User: Which surface does this minibinder cover on its target, a permease from Actinomycetes?

The target sequence, possibly just one domain: MTYPDAEESGVTLRCLDNRAVGIRFSDRSLVDADCAHYAVELWAPGLSSRVDGVVAWIRDADLASFLDRLVADFHGWDGARTWHTIDEDLALSAVFRSGGHVGLTWTLRPWRTFPGSWKASATIWLEAGEQLAAAASDIRHFLEGNPS

The starting binder: SRFKVITDEEIAKMSFDEAKEVAERFGDLAEEMIRDGDPPSEIFTALLIQLQAVKKMDAIAKARGSEEQMEQVEEQKRRFAGVFKLFRESQ

Backbone model:
């Protein structure tokens, strides 16, 4: 049976040496060329979370560009570097550990002004070189789509 | 229709302050239309006008290099994201 390959549009990142921790980006749709919304799932042992409609600008100060800057600083950095979507439903804090590892702490925080809001966070460790570069590339393709 | 459509050509001719007024007006209007249960296609049209006005503000702020205007643009982008989320959830 053939079903149309409705683009395998998701990106999954899993923590180094602990595949039970991960994040997945999926269901991207454009409002227009510069503004998108997408789903984010974040999981760890005992944690399962999802935000269906994170709203973000793309191509300008976006997640892919932030990750590219981390890749460019392969020698490391001090402290945390942070980024968030314009709706603040998704945030990222990145730290560099000696030995060439980057800790990406992802936070989902929808409904900040709504009673009963929640927050979930987990840290995904990646190797700073090729693994982080591949993640950045995969996320850029997810956000911008394949040229046809 | 509760509003007169503003075309992309009309927005392109606006000053920063004119575009800001449009962004704020159409954001407020879209919120009201969502609360009132107006047709989704009309709500989306109002949201697109808001978005185009914010993009015009952004183009002007970047061309001028004005930190104050860039800050106002970020605020307007955040407001658009909030209204758009309300729209999606109302569907």

Expert: It covers a patch of strands and adjoining loops. Binder helices 3 and 4 lie across the target's hydrophobic Val31, Val55 and Trp57, while binder lysines pair with the surrounding aspartates. All structures and binding effects described here are computed predictions, not laboratory measurements.

User: Is L51E with F80N expected to enhance or reduce affinity?

Expert: It is expected to reduce it sharply. Binder Leu51 and Phe80 both rest against target Val31 and Trp57, and the variant cannot be placed reliably. Polar side chains probably suit this greasy patch poorly, though neither substitution is tested alone. The starting design remains the current lead.

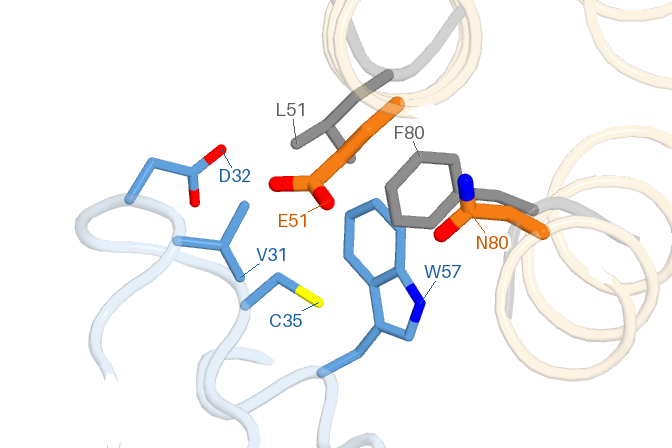
L51E and F80N beside target Val31, Asp32, Cys35 and Trp57, with old side chains gray, new ones orange and target residues blue. The close-ups each come from a single predicted structure, whose polar contacts are dashed; some don't hold up in repeat predictions, and the text doesn't count them.

User: Would F80M with E89D disrupt binding?

Expert: Yes, predicted binding is severely disrupted. In the current lead, Phe80 meets target Val31 and Trp57, and Glu89 reaches target Trp111. No dependable pose emerges for the variant, so the cost could lie in the lost ring, the shorter acid or both.

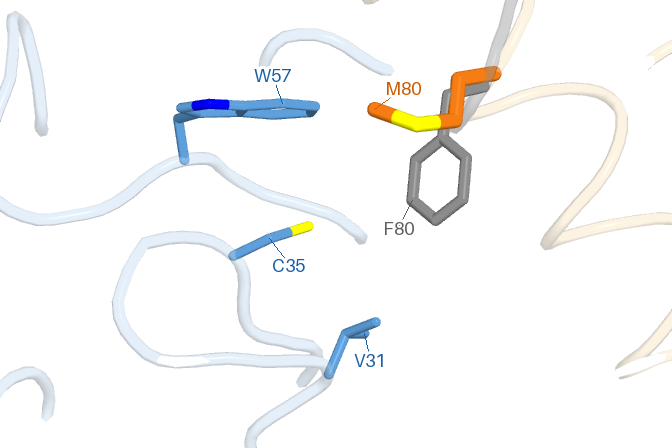
F80M overlaid on the earlier pose, near target Val31, Cys35 and Trp57.

User: Can you tell me whether R78K with R88M improves affinity?

Expert: Predicted affinity drops. Binder Arg78 only grazes target Ile86 and Glu88, while binder Arg88 leans on target His37. The variant's placement is uncertain, and these modest contacts do not explain the decline.

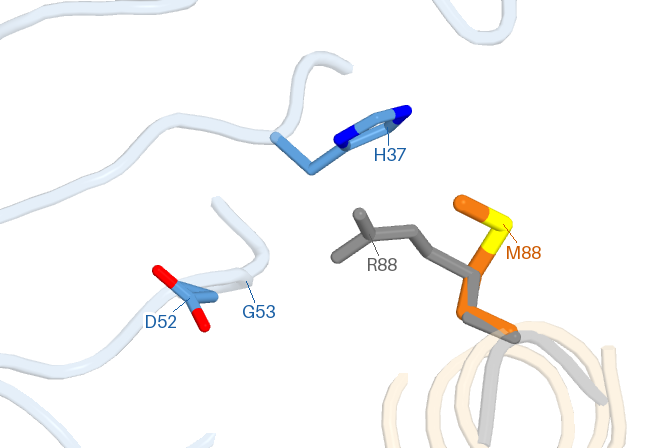
R88M superimposed on the earlier pose, with target His37, Asp52 and Gly53.

User: Does L48D with A81I favour binding or disfavour it?

Expert: It strongly disfavours it in the prediction, leaving no convincing complex. Binder Leu48 sits at the edge of target Val31, and binder Ala81 fits against target Val55 and Asp87. Aspartate may be unwelcome beside a hydrophobic residue, and branched isoleucine may crowd the space that alanine occupies.

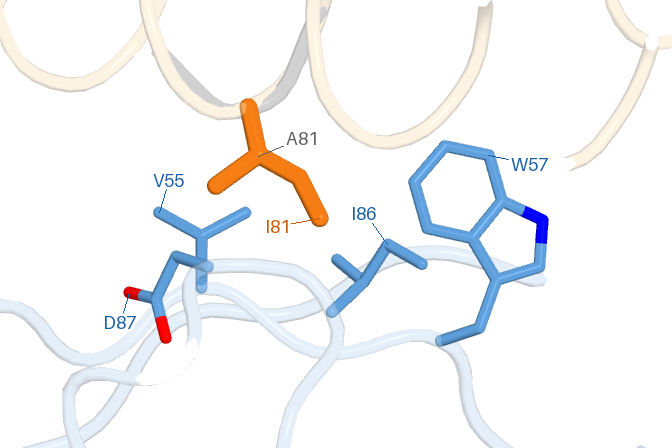
A81I laid onto the earlier pose, among target Val55, Trp57, Ile86 and Asp87.

User: Is the variant with G82F and E89Y predicted to be the better binder?

Expert: Yes, it is predicted to be far better. Binder Gly82 has no stable contact, whereas Phe82 lies against target Trp111 and Phe114. Binder Tyr89 keeps glutamate's contact with Trp111, and also rests on target Asp52 and hydrogen bonds to its backbone. The new rings plausibly bury more of the target's aromatic loop, although their shares cannot be separated. This variant becomes the current lead.

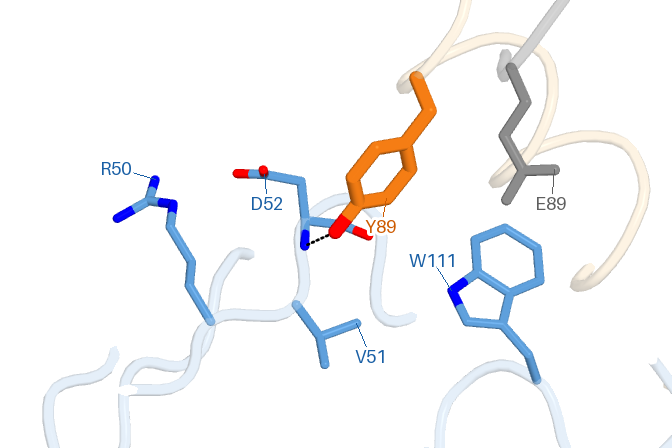
E89Y beside target Arg50, Val51, Asp52 and Trp111.

User: Assume L51V and A81S are introduced. Is binding predicted to drop?

Expert: No, it is predicted to rise. Binder Val51 keeps target Trp57 but gives up leucine's contacts with Val31, Asp32 and Cys35. Binder Ser81 sits against target Val55 and Asp87 as alanine does, and adds hydrogen bonds to target Asp87 and Asp89. A small hydroxyl seems well matched to this acidic spot, though valine may also contribute. Both substitutions are carried forward.

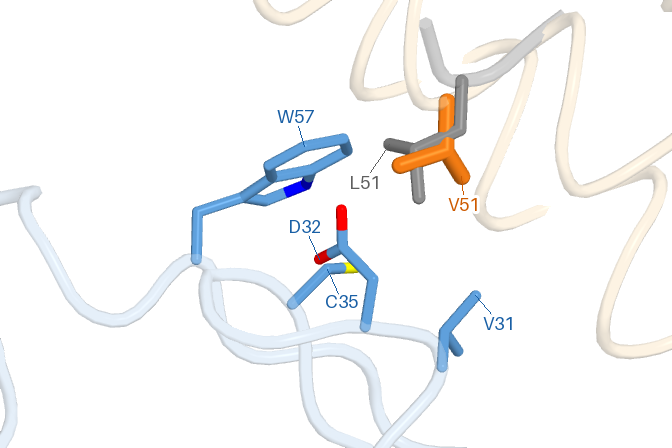
L51V with target Val31, Asp32, Cys35 and Trp57.

User: Are V5E and Y89A together expected to enhance or reduce affinity?

Expert: They are expected to reduce it. Binder position 5 lies in a loop and makes no lasting contact in either form. Binder Ala89 loses tyrosine's hold on target Asp52 and Trp111, including the backbone hydrogen bond, which makes it the likelier cause.

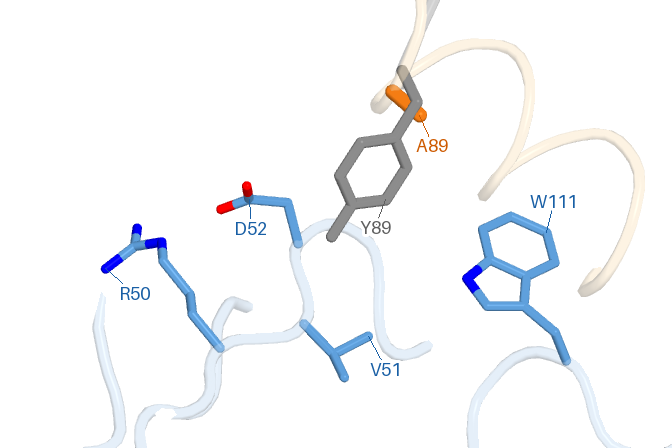
Y89A near target Arg50, Val51, Asp52 and Trp111.

User: Would K77Y with K85N disrupt binding?

Expert: Yes, modelled binding suffers badly, and the variant finds no trustworthy pose. In the current lead, Lys77 lies along target Trp57 and Ile86 and forms a salt bridge with Asp60. Binder Lys85 pairs with target Asp89 and touches Pro110 and Trp111. Lysine offers a long nonpolar stem with a positive tip, a combination that both replacements lack and these sites probably reward.

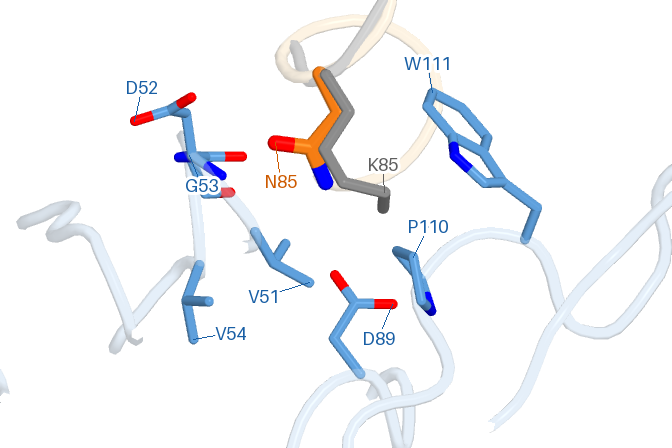
K85N overlaid on the earlier pose, with target residues including Asp52, Asp89, Pro110 and Trp111.

User: Does S81Y with F82V improve affinity?

Expert: No, computed affinity falls steeply, and the binding arrangement is unresolved. Tyrosine may be too bulky where binder Ser81 bonds to target Asp87 and Asp89. Valine also offers less surface than binder Phe82 for covering target Trp111 and Phe114.

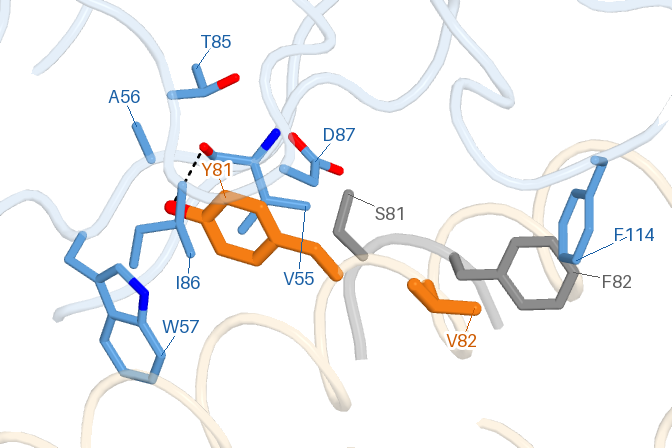
S81Y and F82V amid target Val55, Trp57, Ile86, Asp87 and Phe114.

User: Does Q52R with Y89A favour binding or disfavour it?

Expert: It is predicted to disfavour it. Binder Arg52 turns glutamine's hydrogen bond with target Asp32 into a salt bridge, but Ala89 again lets go of target Asp52 and Trp111. Whatever the new charge pair offers, it apparently cannot make up for the missing tyrosine.

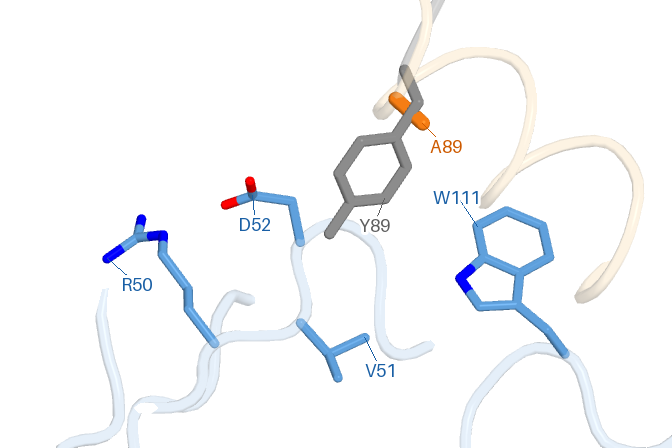
Y89A shown with target Arg50, Val51, Asp52 and Trp111.

User: Is the variant with V54L and K77T predicted to be the better binder?

Expert: No, it is predicted to be worse. Binder position 54 touches target Trp57 either way. Binder Thr77 meets target Ile86 and Asp87, but lacks lysine's contact with Trp57 and its salt bridge to Asp60. Binder Phe80 also slips off Trp57, so poorer coverage of that ring may add to the cost.

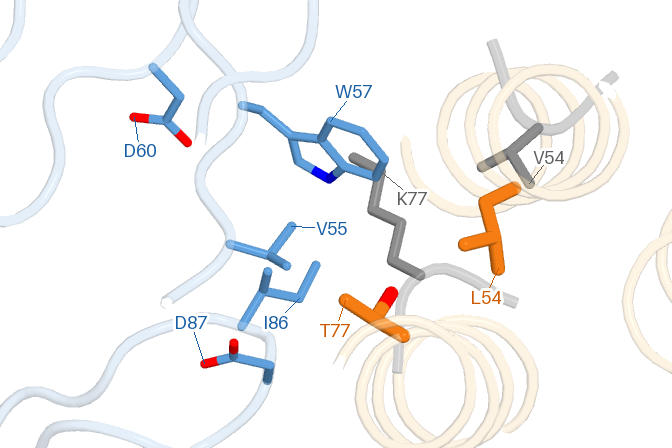
K77T and V54L around target Val55, Trp57, Asp60, Ile86 and Asp87.

User: Suppose F80I and K85Q are introduced. Is binding predicted to drop?

Expert: Yes, it is predicted to drop greatly, with no reliable placement. In the current lead, Phe80 spans target Val31, Cys35, Val55 and Trp57, a spread that isoleucine may not match. Neutral glutamine cannot reproduce the salt bridge from binder Lys85 to target Asp89. Either loss could matter.

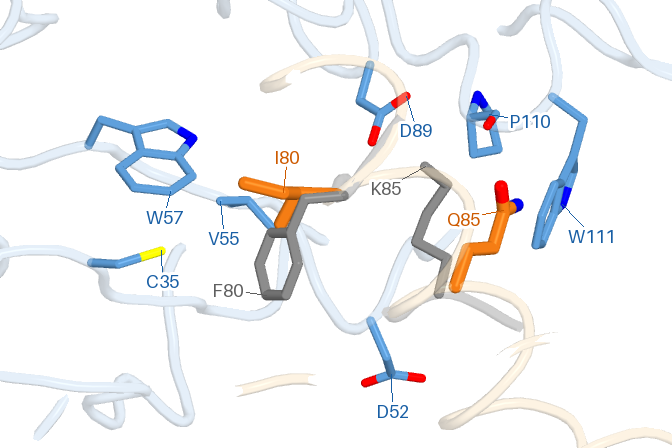
K85Q and F80I superimposed on the earlier pose, near target Val55, Trp57, Asp89 and Trp111.

User: Is E74R with R88L expected to enhance or reduce affinity?

Expert: It is expected to enhance it. Binder Glu74 and Arg88 only brush the target in the current lead, whereas Arg74 settles on target Ile86 and Leu88 on target Asp52. Binder Tyr89 also gains a hydrogen bond to Asp52. Closer packing at both ends of this stretch of helix 4 may be the reason, perhaps helped by removing a negative charge near an acidic surface. Both substitutions join the current lead.

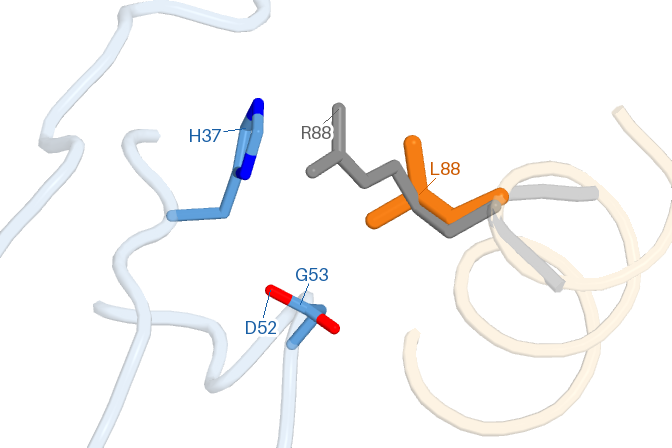
R88L beside target His37, Asp52 and Gly53.

User: Would Q52H with K62D disrupt binding?

Expert: No, predicted binding looks about the same. Binder His52 preserves glutamine's hydrogen bond to target Asp32. Binder Lys62 pairs with target Asp60, while Asp62 pairs with neighbouring Arg59 instead, so one salt bridge seems to stand in for another. The current lead is unchanged.

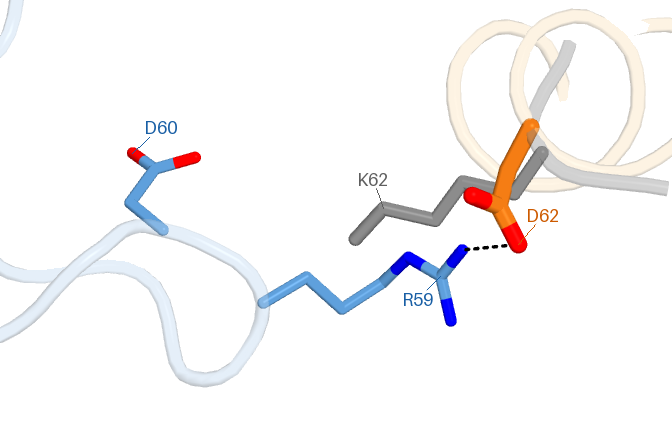
K62D with target Arg59 and Asp60.

User: Can you tell me whether E21S with K77L improves affinity?

Expert: Modelled affinity drops. Binder position 21, on helix 2, has no consistent contact before or after. Binder Leu77 retains lysine's packing against target Trp57 and Ile86 but loses the salt bridge to Asp60, and binder Phe80 parts from Trp57. This suggests that hydrophobic bulk alone is not enough at position 77.

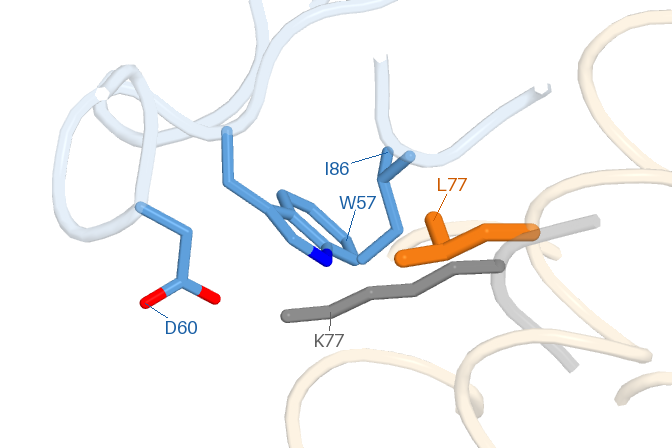
K77L near target Trp57, Asp60 and Ile86.

User: Does L48K with F80W favour binding or disfavour it?

Expert: It disfavours it, according to the prediction. Binder Trp80 reaches the same target residues as phenylalanine, while Lys48 only skims target Val31, where leucine packs. Binder Ser81 also loses its hydrogen bond to target Asp89. The charge may suit Val31 poorly, or the larger ring may nudge its neighbours.

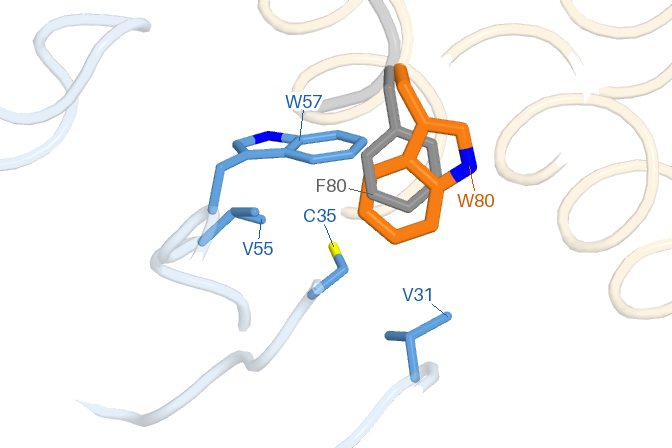
F80W against target Val31, Cys35, Val55 and Trp57.

User: Is the variant with K77N and F82I predicted to be the better binder?

Expert: No, it is predicted to be worse. Binder Asn77 keeps target Ile86 but loses lysine's reach to Trp57 and Asp60, and binder Val54 and Arg78 shed packing too. Binder Ile82 still touches target Trp111 and Phe114. The contacts point more toward position 77, although removing the ring at 82 could also count.

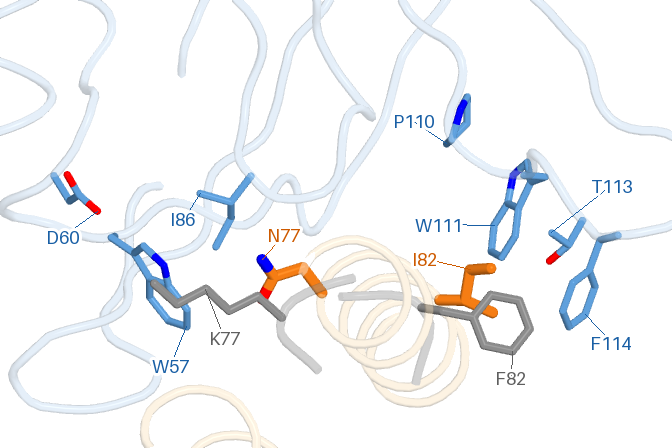
K77N and F82I with target Trp57, Asp60, Ile86, Trp111 and Phe114.

User: Assume V51L and Y89A are introduced. Is binding predicted to drop?

Expert: Yes, it is predicted to drop. Binder Leu51 regains target Val31, Asp32 and Cys35, but binder Leu48 and Phe80 lose Val31. Binder Ala89 touches target Trp111 here, yet has none of tyrosine's interactions with Asp52. That loss is shared by every variant containing Y89A and is a likely contributor.

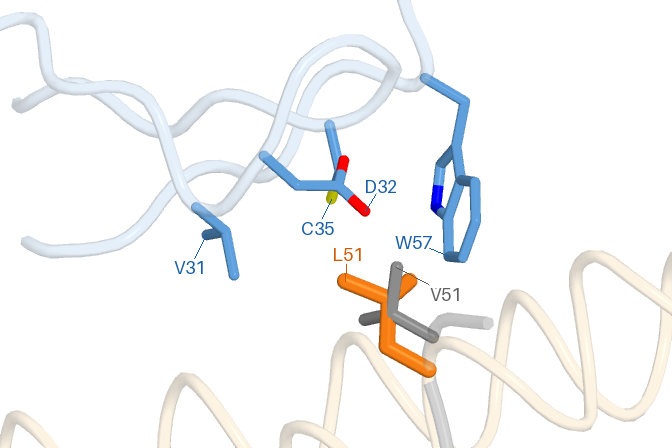
V51L beside target Val31, Asp32, Cys35 and Trp57.

User: Which design comes out best overall?

Expert: It is the one carrying L51V, E74R, A81S, G82F, R88L and E89Y. It is predicted to bind far better than the starting design, and its interface is modelled with confidence.

Its sequence: SRFKVITDEEIAKMSFDEAKEVAERFGDLAEEMIRDGDPPSEIFTALLIQVQAVKKMDAIAKARGSEEQMEQVREQKRRFSFVFKLFLYSQ

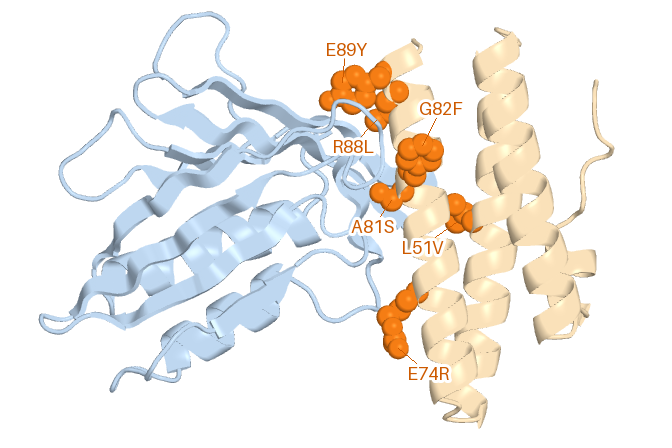
The whole final complex, with the target pale blue, the binder pale orange and side chains that differ from the start as orange spheres.

User: What does this target want from a binder?

Expert: The predictions favour a hydrophobic centre bordered by partners for the target's aspartates. Because the substitutions come in pairs, each preference is an inference. At the centre, binder Phe80, supported by Leu48, Val51, Val54 and Phe84, covers the patch around target Val31, Val55 and Trp57. Aromatic side chains at binder positions 82 and 89 extend that coverage to target Trp111 and Phe114, with Tyr89 also bonding to target Asp52.

Around it, they favour lysines at binder positions 77 and 85 to reach target Asp60 and Asp89, a small hydrogen bond donor such as serine at binder position 81, and the binder's Arg74 and Leu88 together. Binder positions 52 and 62 appear more forgiving when a polar partner remains within reach.

The predictions argue against charges at binder positions 48 and 51, bulk at 81, replacing Phe80 or either of those lysines, and trimming the rings at 82 and 89.